# Designing a minibinder against an HPr phosphocarrier protein

How do you cover a greasy patch of protein without stranding the polar groups around it? This site, on an HPr family phosphocarrier protein from Spirochaetota, mixes valine, leucine and isoleucine with serines and charged residues. A binder has to bury the hydrocarbon while replacing any hydrogen bonds to water that it displaces.

Target sequence: MTKMVESMKVFREKTKIKNMNGFHVRPATQIAKEALTFKSLIYFYKNNENTPIDAKSSLDIIANYFAFDDEITIECKGEDAKDAILKIKELVEKEFDFPDAHPVPKF

Starting binder, 86 residues: QILSDEEAERLIAAVAAALIEAYESGFSKEDFRKEAEKAYNILKKYAGDNPEMQEIIDELYKYIKNKDEFALKKALALIKELFFNQ

The predicted pose of the binder on its target:
Amino acid sequence: MTKMVESMKVFREKTKIKNMNGFHVRPATQIAKEALTFKSLIYFYKNNENTPIDAKSSLDIIANYFAFDDEITIECKGEDAKDAILKIKELVEKEFDFPDAHPVPKF
Amino acid sequence: QILSDEEAERLIAAVAAALIEAYESGFSKEDFRKEAEKAYNILKKYAGDNPEMQEIIDELYKYIKNKDEFALKKALALIKELFFNQ
């Protein structure tokens, strides 16, 4: 009889935000959309803080104001946590440096 | 947390824009409802007694509580009018 092996992977990485304008609406939405592709729970922590910020929520990201050069911790928990943290770290360190090429829409 | 009036206005505008962006970005219905609930809580906390904001907040509440899709579309239309026609 084969024992069922249960594993929960947890990965944590410290990193810095490279985008000059931080995580405004567009980067926050892109990060949340990508994070939602993973089964793992994905959290951001501000430096020296214990409050988890849900990386799968653009509203959580925006409400907590993430600025250029901020140090943060990424925490991923779950079966795909290694793949998740590699991808999310890539996005946190990305320069989304696209000036908005469209005017703010009026509806 | 305590924000200045100007900080609160900027947060409200950013949350309103983020909710529109999430709606247009193809979140699943369940994921979008979670975003809408977070937006509702932020807007309710910082909007004060502004009647135009209160109407948006009331329609979001109907959507979150009752899955009222017409209330959602009304809230989004009011957001667009209030924040993107100026």
């Amino acid at each position: 009889m084969t024992k069922m092996v249960e594993s929960m992977k947890v990965f944590r990485e410290k990193t810095k935000i490279k985008n000059m304008n931080g995580f405004h609406v567009r980067p926050a939405t892109q990060i949340a959309k990508e994070a939602l592709t993973f089964k793992s729970l994905i959290y951001f922590y501000k430096n020296n803080e214990n409050t988890p910020i849900d990386a799968k929520s653009s509203l959580d990201i925006i409400a907590n104001y993430f600025a250029f050069d901020d140090e943060i911790t990424i925490e991923c928990k779950g079966e795909d946590a290694k793949d998740a943290i590699l991808k999310i770290k890539e996005l946190v360190e990305k320069e989304f440096d696209f000036p908005d090429a469209h005017p703010v829409p009026k509806f | 947390q305590i924000l200045s009036d100007e900080e609160a206005e900027r947060l409200i505008a950013a949350v309103a824009a983020a909710l529109i962006e999430a709606y247009e970005s193809g979140f699943s219905k369940e994921d979008f409802r979670k975003e809408a609930e977070k937006a509702y809580n932020i807007l309710k906390k910082y909007a004060g007694d502004n009647p135009e904001m209160q109407e948006i907040i009331d329609e979001l509440y109907k959507y979150i509580k009752n899955k009222d899709e017409f209330a959602l579309k009304k809230a989004l239309a009011l957001i667009k009018e209030l924040f993107f026609n100026q």

All structures and binding effects here were predicted by scoring computer-generated interfaces, and none was measured.

At the start, the binder's first helix lay against target Val25 and Leu59, its second met target Ser57 through Asp60, and the loop between them reached target Leu36. Each trial mutated the best binder so far, called the reference.

## 1. Val15→Ala

Val15→Ala, in the first helix, was predicted to bind much more weakly. Valine had rested against target Leu59, which alanine only grazed. Binder Ala18 also lost target Val25, and binder Glu35 lost its backbone hydrogen bonds to target Ser58 and Leu59. In this setting, the valine apparently helped seat both helices.

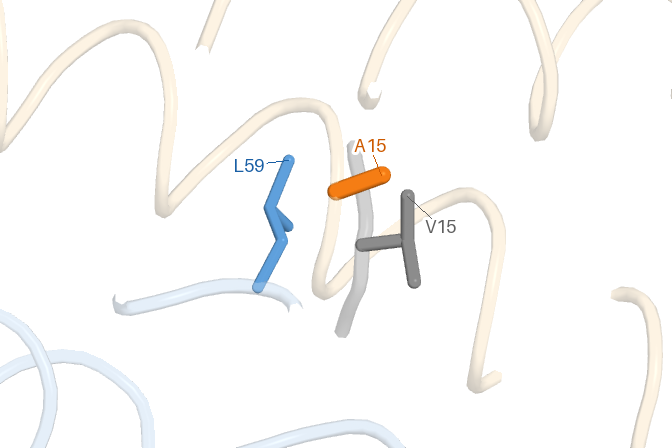
Val15→Ala beside target Leu59, with the old side chain in gray, the new one in orange and the target in blue. Each close-up shows one of several predicted models, with close polar atoms joined by dashes; some don't hold up in repeat predictions, and the text doesn't count them.

## 2. Ala14→Gln, Phe27→Leu, Asp31→Gln, Ala39→Asp

This combination was far inferior by the score, and no reliable binding arrangement emerged. Binder Phe27 had spanned target Thr29, Lys33 and Leu36, while binder Ala39 had touched target Leu59. Shrinking the first and placing a charge at the second are both plausible costs.

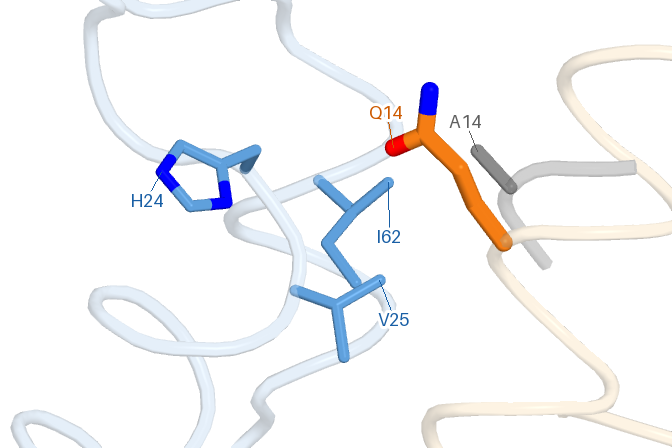
Ala14→Gln near target His24, Val25 and Ile62.

## 3. Ala18→Met, Gly26→Tyr, Phe27→Thr, Glu35→Tyr

The modelled interface deteriorated sharply, and the binder shifted position. Its Met18 reached further than alanine, adding target Ser58 and Ile62, but Thr27 gave up the loop's contacts and Tyr26 supplied none. Binder Tyr35 touched target Leu59 without any of the glutamate's hydrogen bonds. The extra hydrophobic contact apparently could not offset these losses.

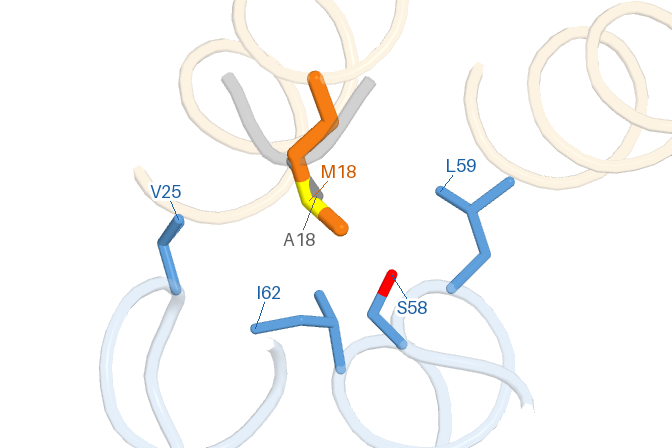
Ala18→Met among target Val25, Ser58, Leu59 and Ile62.

## 4. Ala18→Asp, Asp31→Glu, Glu35→Arg, Lys38→Leu

These mutations were predicted to be strongly deleterious, leaving the complex without a dependable model. Binder Glu35 had hydrogen-bonded to target Ser57 and Ser58, and binder Lys38 had formed salt bridges with target Asp54 and Asp60. Arginine reversed one charge and leucine removed the other, while Asp18 put a carboxylate where alanine had faced hydrocarbon. Any of these could have contributed.

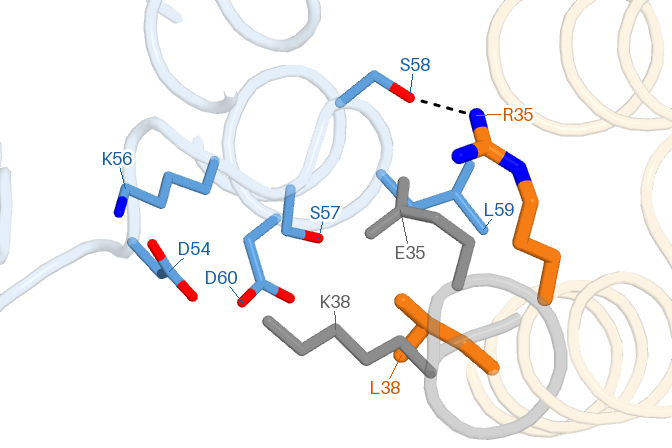
Glu35→Arg and Lys38→Leu near target Asp54, Ser57, Ser58, Leu59 and Asp60.

## 5. Phe27→Leu, Glu35→Asn, Phe84→Trp, Asn85→Glu

Predicted binding fell steeply, and the binder could not be placed with confidence. Its residues 84 and 85 had made no lasting target contact, so suspicion falls on the other mutations. Leucine offers less surface than phenylalanine, and asparagine lacks glutamate's reach and charge.

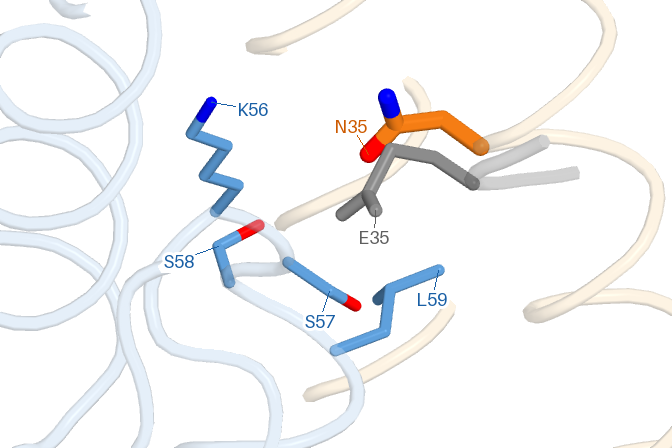
Glu35→Asn near target Lys56, Ser57, Ser58 and Leu59.

## 6. Asp31→Val

With Asp31→Val, in the second helix, the modelled interface improved. Both side chains lay against target Leu36, but valine offers it hydrocarbon, whereas aspartate must shed tightly held water to sit there. That better match probably explains the gain, which came even though binder Glu35 lost its hydrogen bonds to target Ser58. This design became the reference.

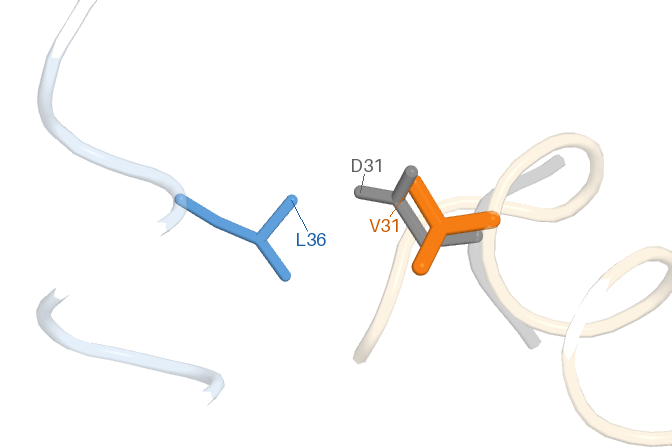
Asp31→Val beside target Leu36.

## 7. Glu7→Ala, Ala17→Lys, Lys38→Gly, Ala39→Leu

The variant was far inferior to the new reference by the score, with no trustworthy docked structure. Glycine removed the binder's salt bridges to target Asp54 and Asp60 and may have loosened the second helix. Binder Leu39 may also have crowded target Leu59, though the effects cannot be separated.

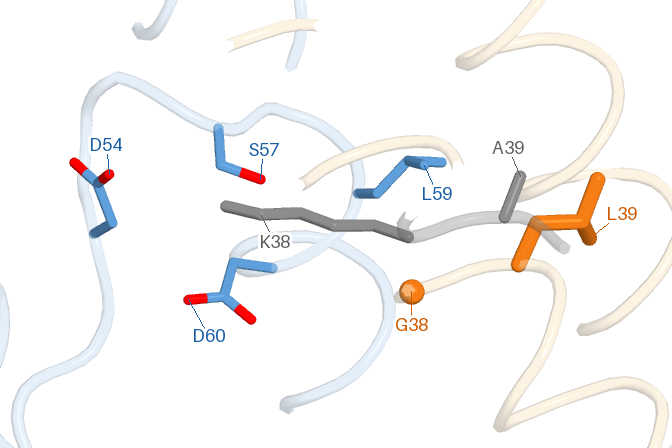
Lys38→Gly and Ala39→Leu near target Asp54, Ser57, Leu59 and Asp60.

## 8. Ile2→Asn

Ile2→Asn was predicted to be neutral. Neither side chain, near the binder's N-terminus, kept in touch with the target. Binder Leu11 picked up target Tyr65 to no evident benefit, and the reference kept Ile2.

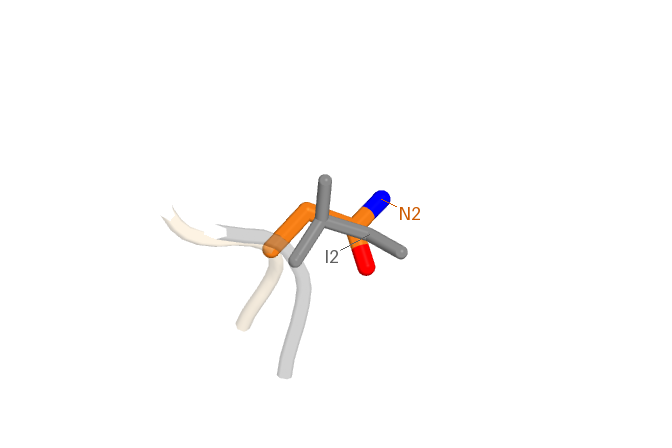
Ile2→Asn, with no target residue close enough to be drawn.

## 9. Glu35→Ala

Glu35→Ala alone was predicted to weaken binding greatly. The glutamate had hydrogen-bonded to target Ser57 and the backbone of Leu59, while lying against both residues. Alanine only brushed that leucine, and binder Lys38 lost its salt bridge to target Asp54. A carboxylate suits the start of a helix, where backbone NH groups lack partners, and that is probably what the binder exploited here.

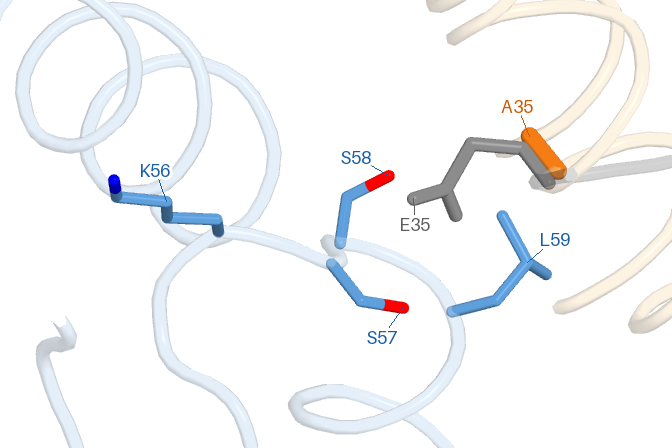
Glu35→Ala near target Lys56, Ser57, Ser58 and Leu59.

## 10. Leu11→Ile, Ser25→Thr, Val31→Phe, Phe84→Leu

This set was predicted to be highly deleterious and yielded no convincing complex. Binder Phe31 may have been too bulky for the spot valine occupied beside target Leu36. Alternatively, branching at binder positions 11 and 25 may have strained the first helix, whose Ser25 had made a backbone hydrogen bond with target Lys33.

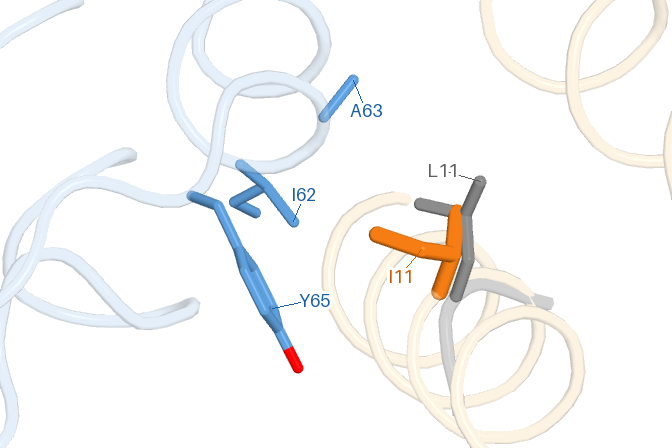
Leu11→Ile near target Ile62, Ala63 and Tyr65.

## 11. Ala22→Glu

Ala22→Glu left predicted binding about the same. The new glutamate hydrogen-bonded to target Ser58, which alanine had scarcely reached, and binder Glu35 regained its bonds to that serine. However, binder Val15 and Ala18 lost their hold on target Leu59. Polar gains seem to have cancelled hydrophobic losses, and the mutation was not kept.

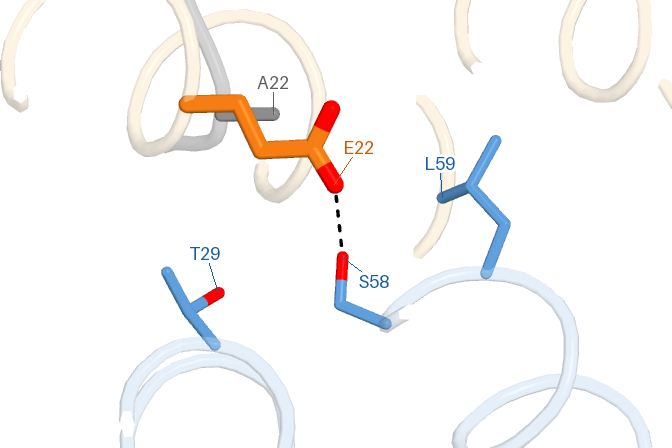
Ala22→Glu near target Thr29, Ser58 and Leu59.

## 12. Glu35→Thr

On Glu35→Thr, the modelled interface deteriorated severely. Threonine still touched target Leu59 but made none of the glutamate's hydrogen bonds, and binder Phe27 slipped off target Thr29 and Leu36. A short polar side chain apparently could not replace a long acidic one.

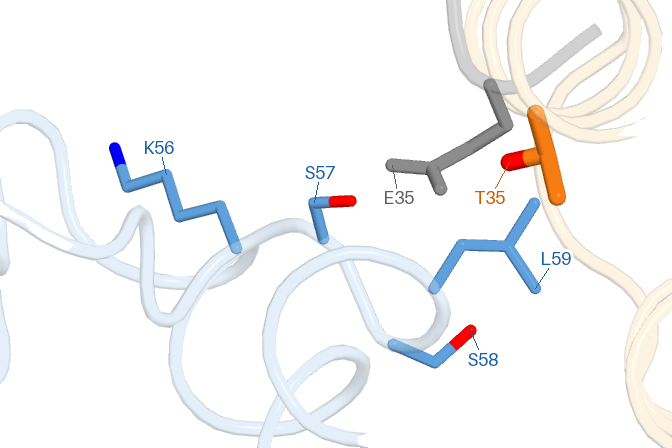
Glu35→Thr near target Lys56, Ser57, Ser58 and Leu59.

## 13. Ala14→Met

By the score, Ala14→Met was level with the reference. Alanine had only skimmed target Val25 and Ile62, whereas methionine settled against target His24 and Ile62. Binder Glu35 also recovered its bonds to target Ser58. The contacts do not explain why this brought no gain, and the reference stood.

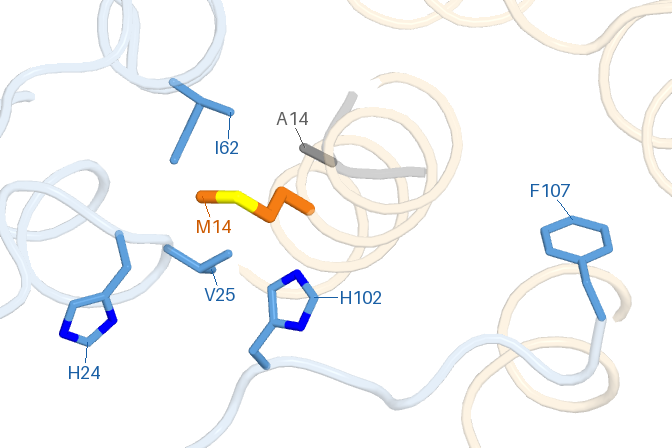
Ala14→Met near target His24, Val25, Ile62 and Phe107.

## 14. Ala14→Met, Val15→Ala, Ala22→Met, Lys34→Arg

Together, these mutations were predicted to bind more tightly. Binder Met14 now covered target Val25 as well as His24 and Ile62. In the second helix, Arg34 hydrogen-bonded to the backbone of target Lys56, where the binder's lysine had made no lasting contact. Binder Ala15 and Met22 touched the target only lightly, and the salt bridge from binder Lys38 to target Asp54 disappeared.

On their own, Val15→Ala had been very costly and Ala14→Met neutral. Perhaps the methionines made up for the missing valine, but no single mutation can take the credit. All four were carried into the new reference.

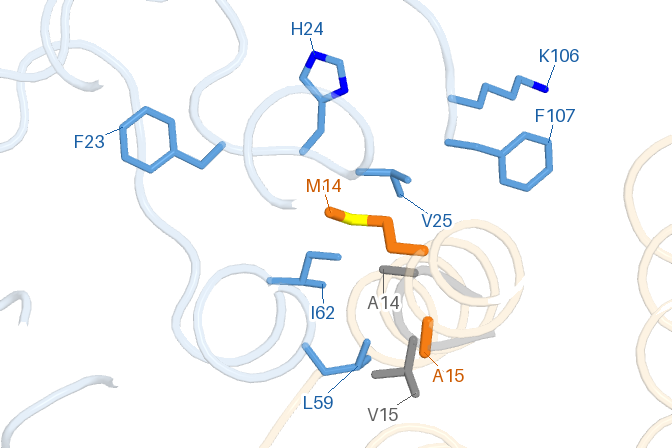
Ala14→Met and Val15→Ala near target His24, Val25, Leu59 and Ile62.

## 15. Ala13→Gly, Ala15→Leu, Lys38→Glu, Phe84→Val

Much weaker binding was predicted for this variant. Binder Leu15 restored contact with target Leu59, but Glu38 set a negative charge beside target Asp60, likely turning a salt bridge into repulsion. In the reference, binder Ala13 and Phe84 both leaned on target Phe107, and their smaller replacements lost it.

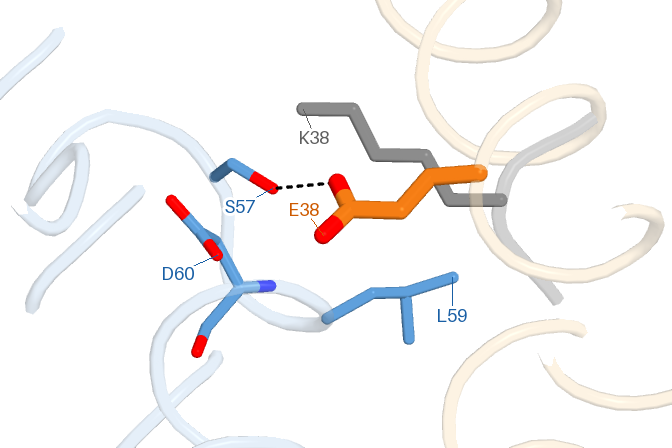
Lys38→Glu near target Ser57, Leu59 and Asp60.

## 16. Arg10→Leu, Met14→Lys, Glu35→Gln, Phe84→Lys

The result was markedly inferior by the score. Binder Gln35 kept hydrogen bonds to target Ser57 and the Leu59 backbone but lost the one to Ser58, consistent with an amide being an imperfect substitute for a carboxylate. Binder Lys14 gave up target His24, Lys84 left target Phe107, and Arg34 lost its backbone bond, so the damage may have been shared.

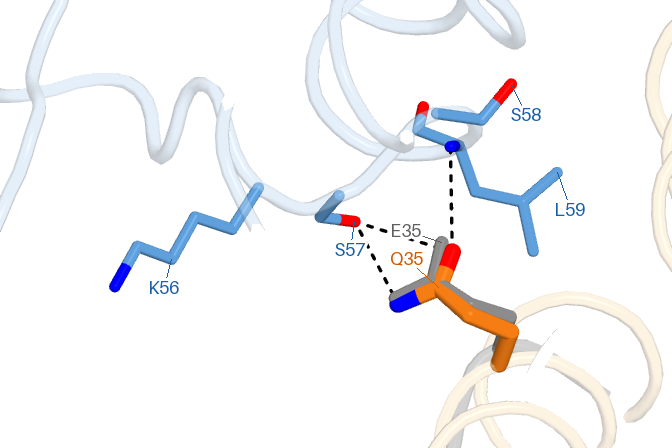
Glu35→Gln near target Lys56, Ser57, Ser58 and Leu59.

## 17. Met14→Tyr, Ala18→Leu, Phe27→Trp, Phe84→Leu

Here the modelled interface deteriorated greatly. Binder Leu18 pressed against target Ser58, Leu59 and Ile62, and binder Trp27 added target Ala32. Yet the stiffer Tyr14 kept only target Ile62, and binder Leu84 lost target Phe107. Added bulk in some places may have spoiled the fit in others.

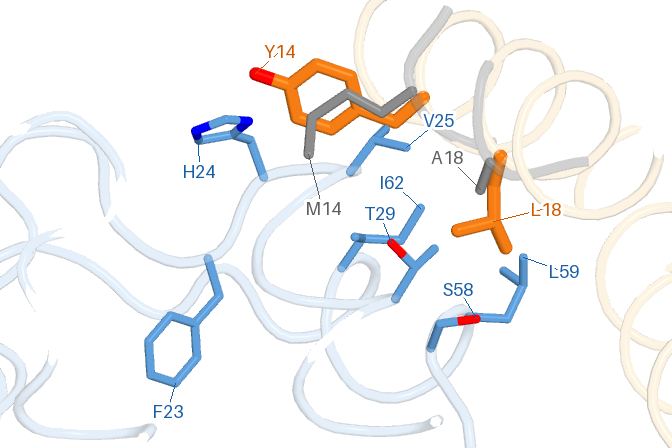
Met14→Tyr and Ala18→Leu near target His24, Val25, Ser58, Leu59 and Ile62.

## 18. Arg10→Leu, Glu21→Gln, Met22→Pro, Ala39→Phe

These changes were predicted to be severely deleterious. Binder Glu21 had lain across target Val25 and Thr29 and formed a salt bridge with target Arg26; glutamine did none of this. Pro22 probably distorted the end of the first helix, since nearby binder Ser25 lost its bond to target Lys33. Binder Leu10 found target Phe107 and binder Phe39 stayed on target Leu59, but neither rescued the design.

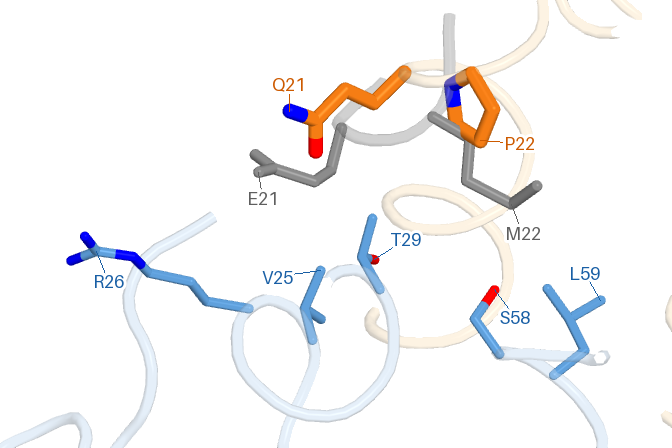
Glu21→Gln and Met22→Pro near target Val25, Arg26, Thr29, Ser58 and Leu59.

## What this target wants

The best design came from trial 14. It carried Ala14→Met, Val15→Ala, Ala22→Met, Asp31→Val and Lys34→Arg, had a confidently modelled interface, and was far superior to the start by the score.

Final binder: QILSDEEAERLIAMAAAALIEMYESGFSKEVFRREAEKAYNILKKYAGDNPEMQEIIDELYKYIKNKDEFALKKALALIKELFFNQ

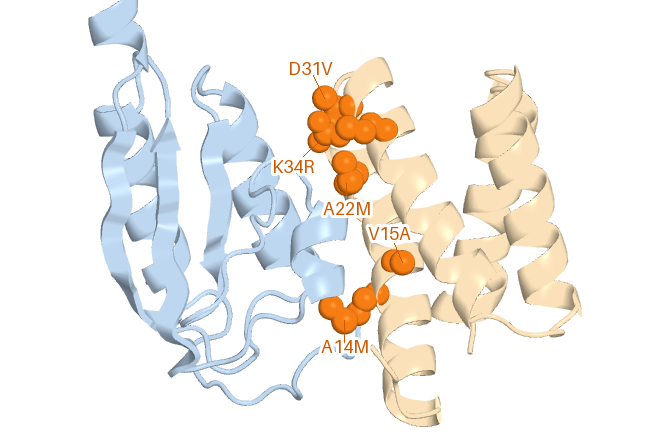
The final complex, with the target in pale blue, the binder in pale orange and the side chains that differ from the start as orange spheres.

The predictions most clearly favor two features in the binder's second helix, both tested by single mutations. One is glutamate at 35, long enough to hydrogen-bond to target Ser57 and the Ser58–Leu59 backbone. The other is a compact hydrophobic residue, valine, at 31 against target Leu36.

The remaining preferences are less certain because they come from combined mutations. The models favor a flexible methionine at binder position 14 over target His24, Val25 and Ile62, small residues at 18 and 39 near target Leu59, and phenylalanines at 27, against target Thr29, Lys33 and Leu36, and at 84, joining binder Phe83 on target Phe107. Around these, they favor binder Glu21 opposite target Arg26, binder Lys38 opposite target Asp60, and binder Arg34 reaching the target Lys56 backbone.

The predictions argue against replacing binder Glu35, facing target Asp60 with an acid, putting charges against target Leu59, or introducing proline or glycine into the contacting helices. Trimming binder Val15 was tolerated only alongside other changes, so the hydrophobic face is best judged as a whole.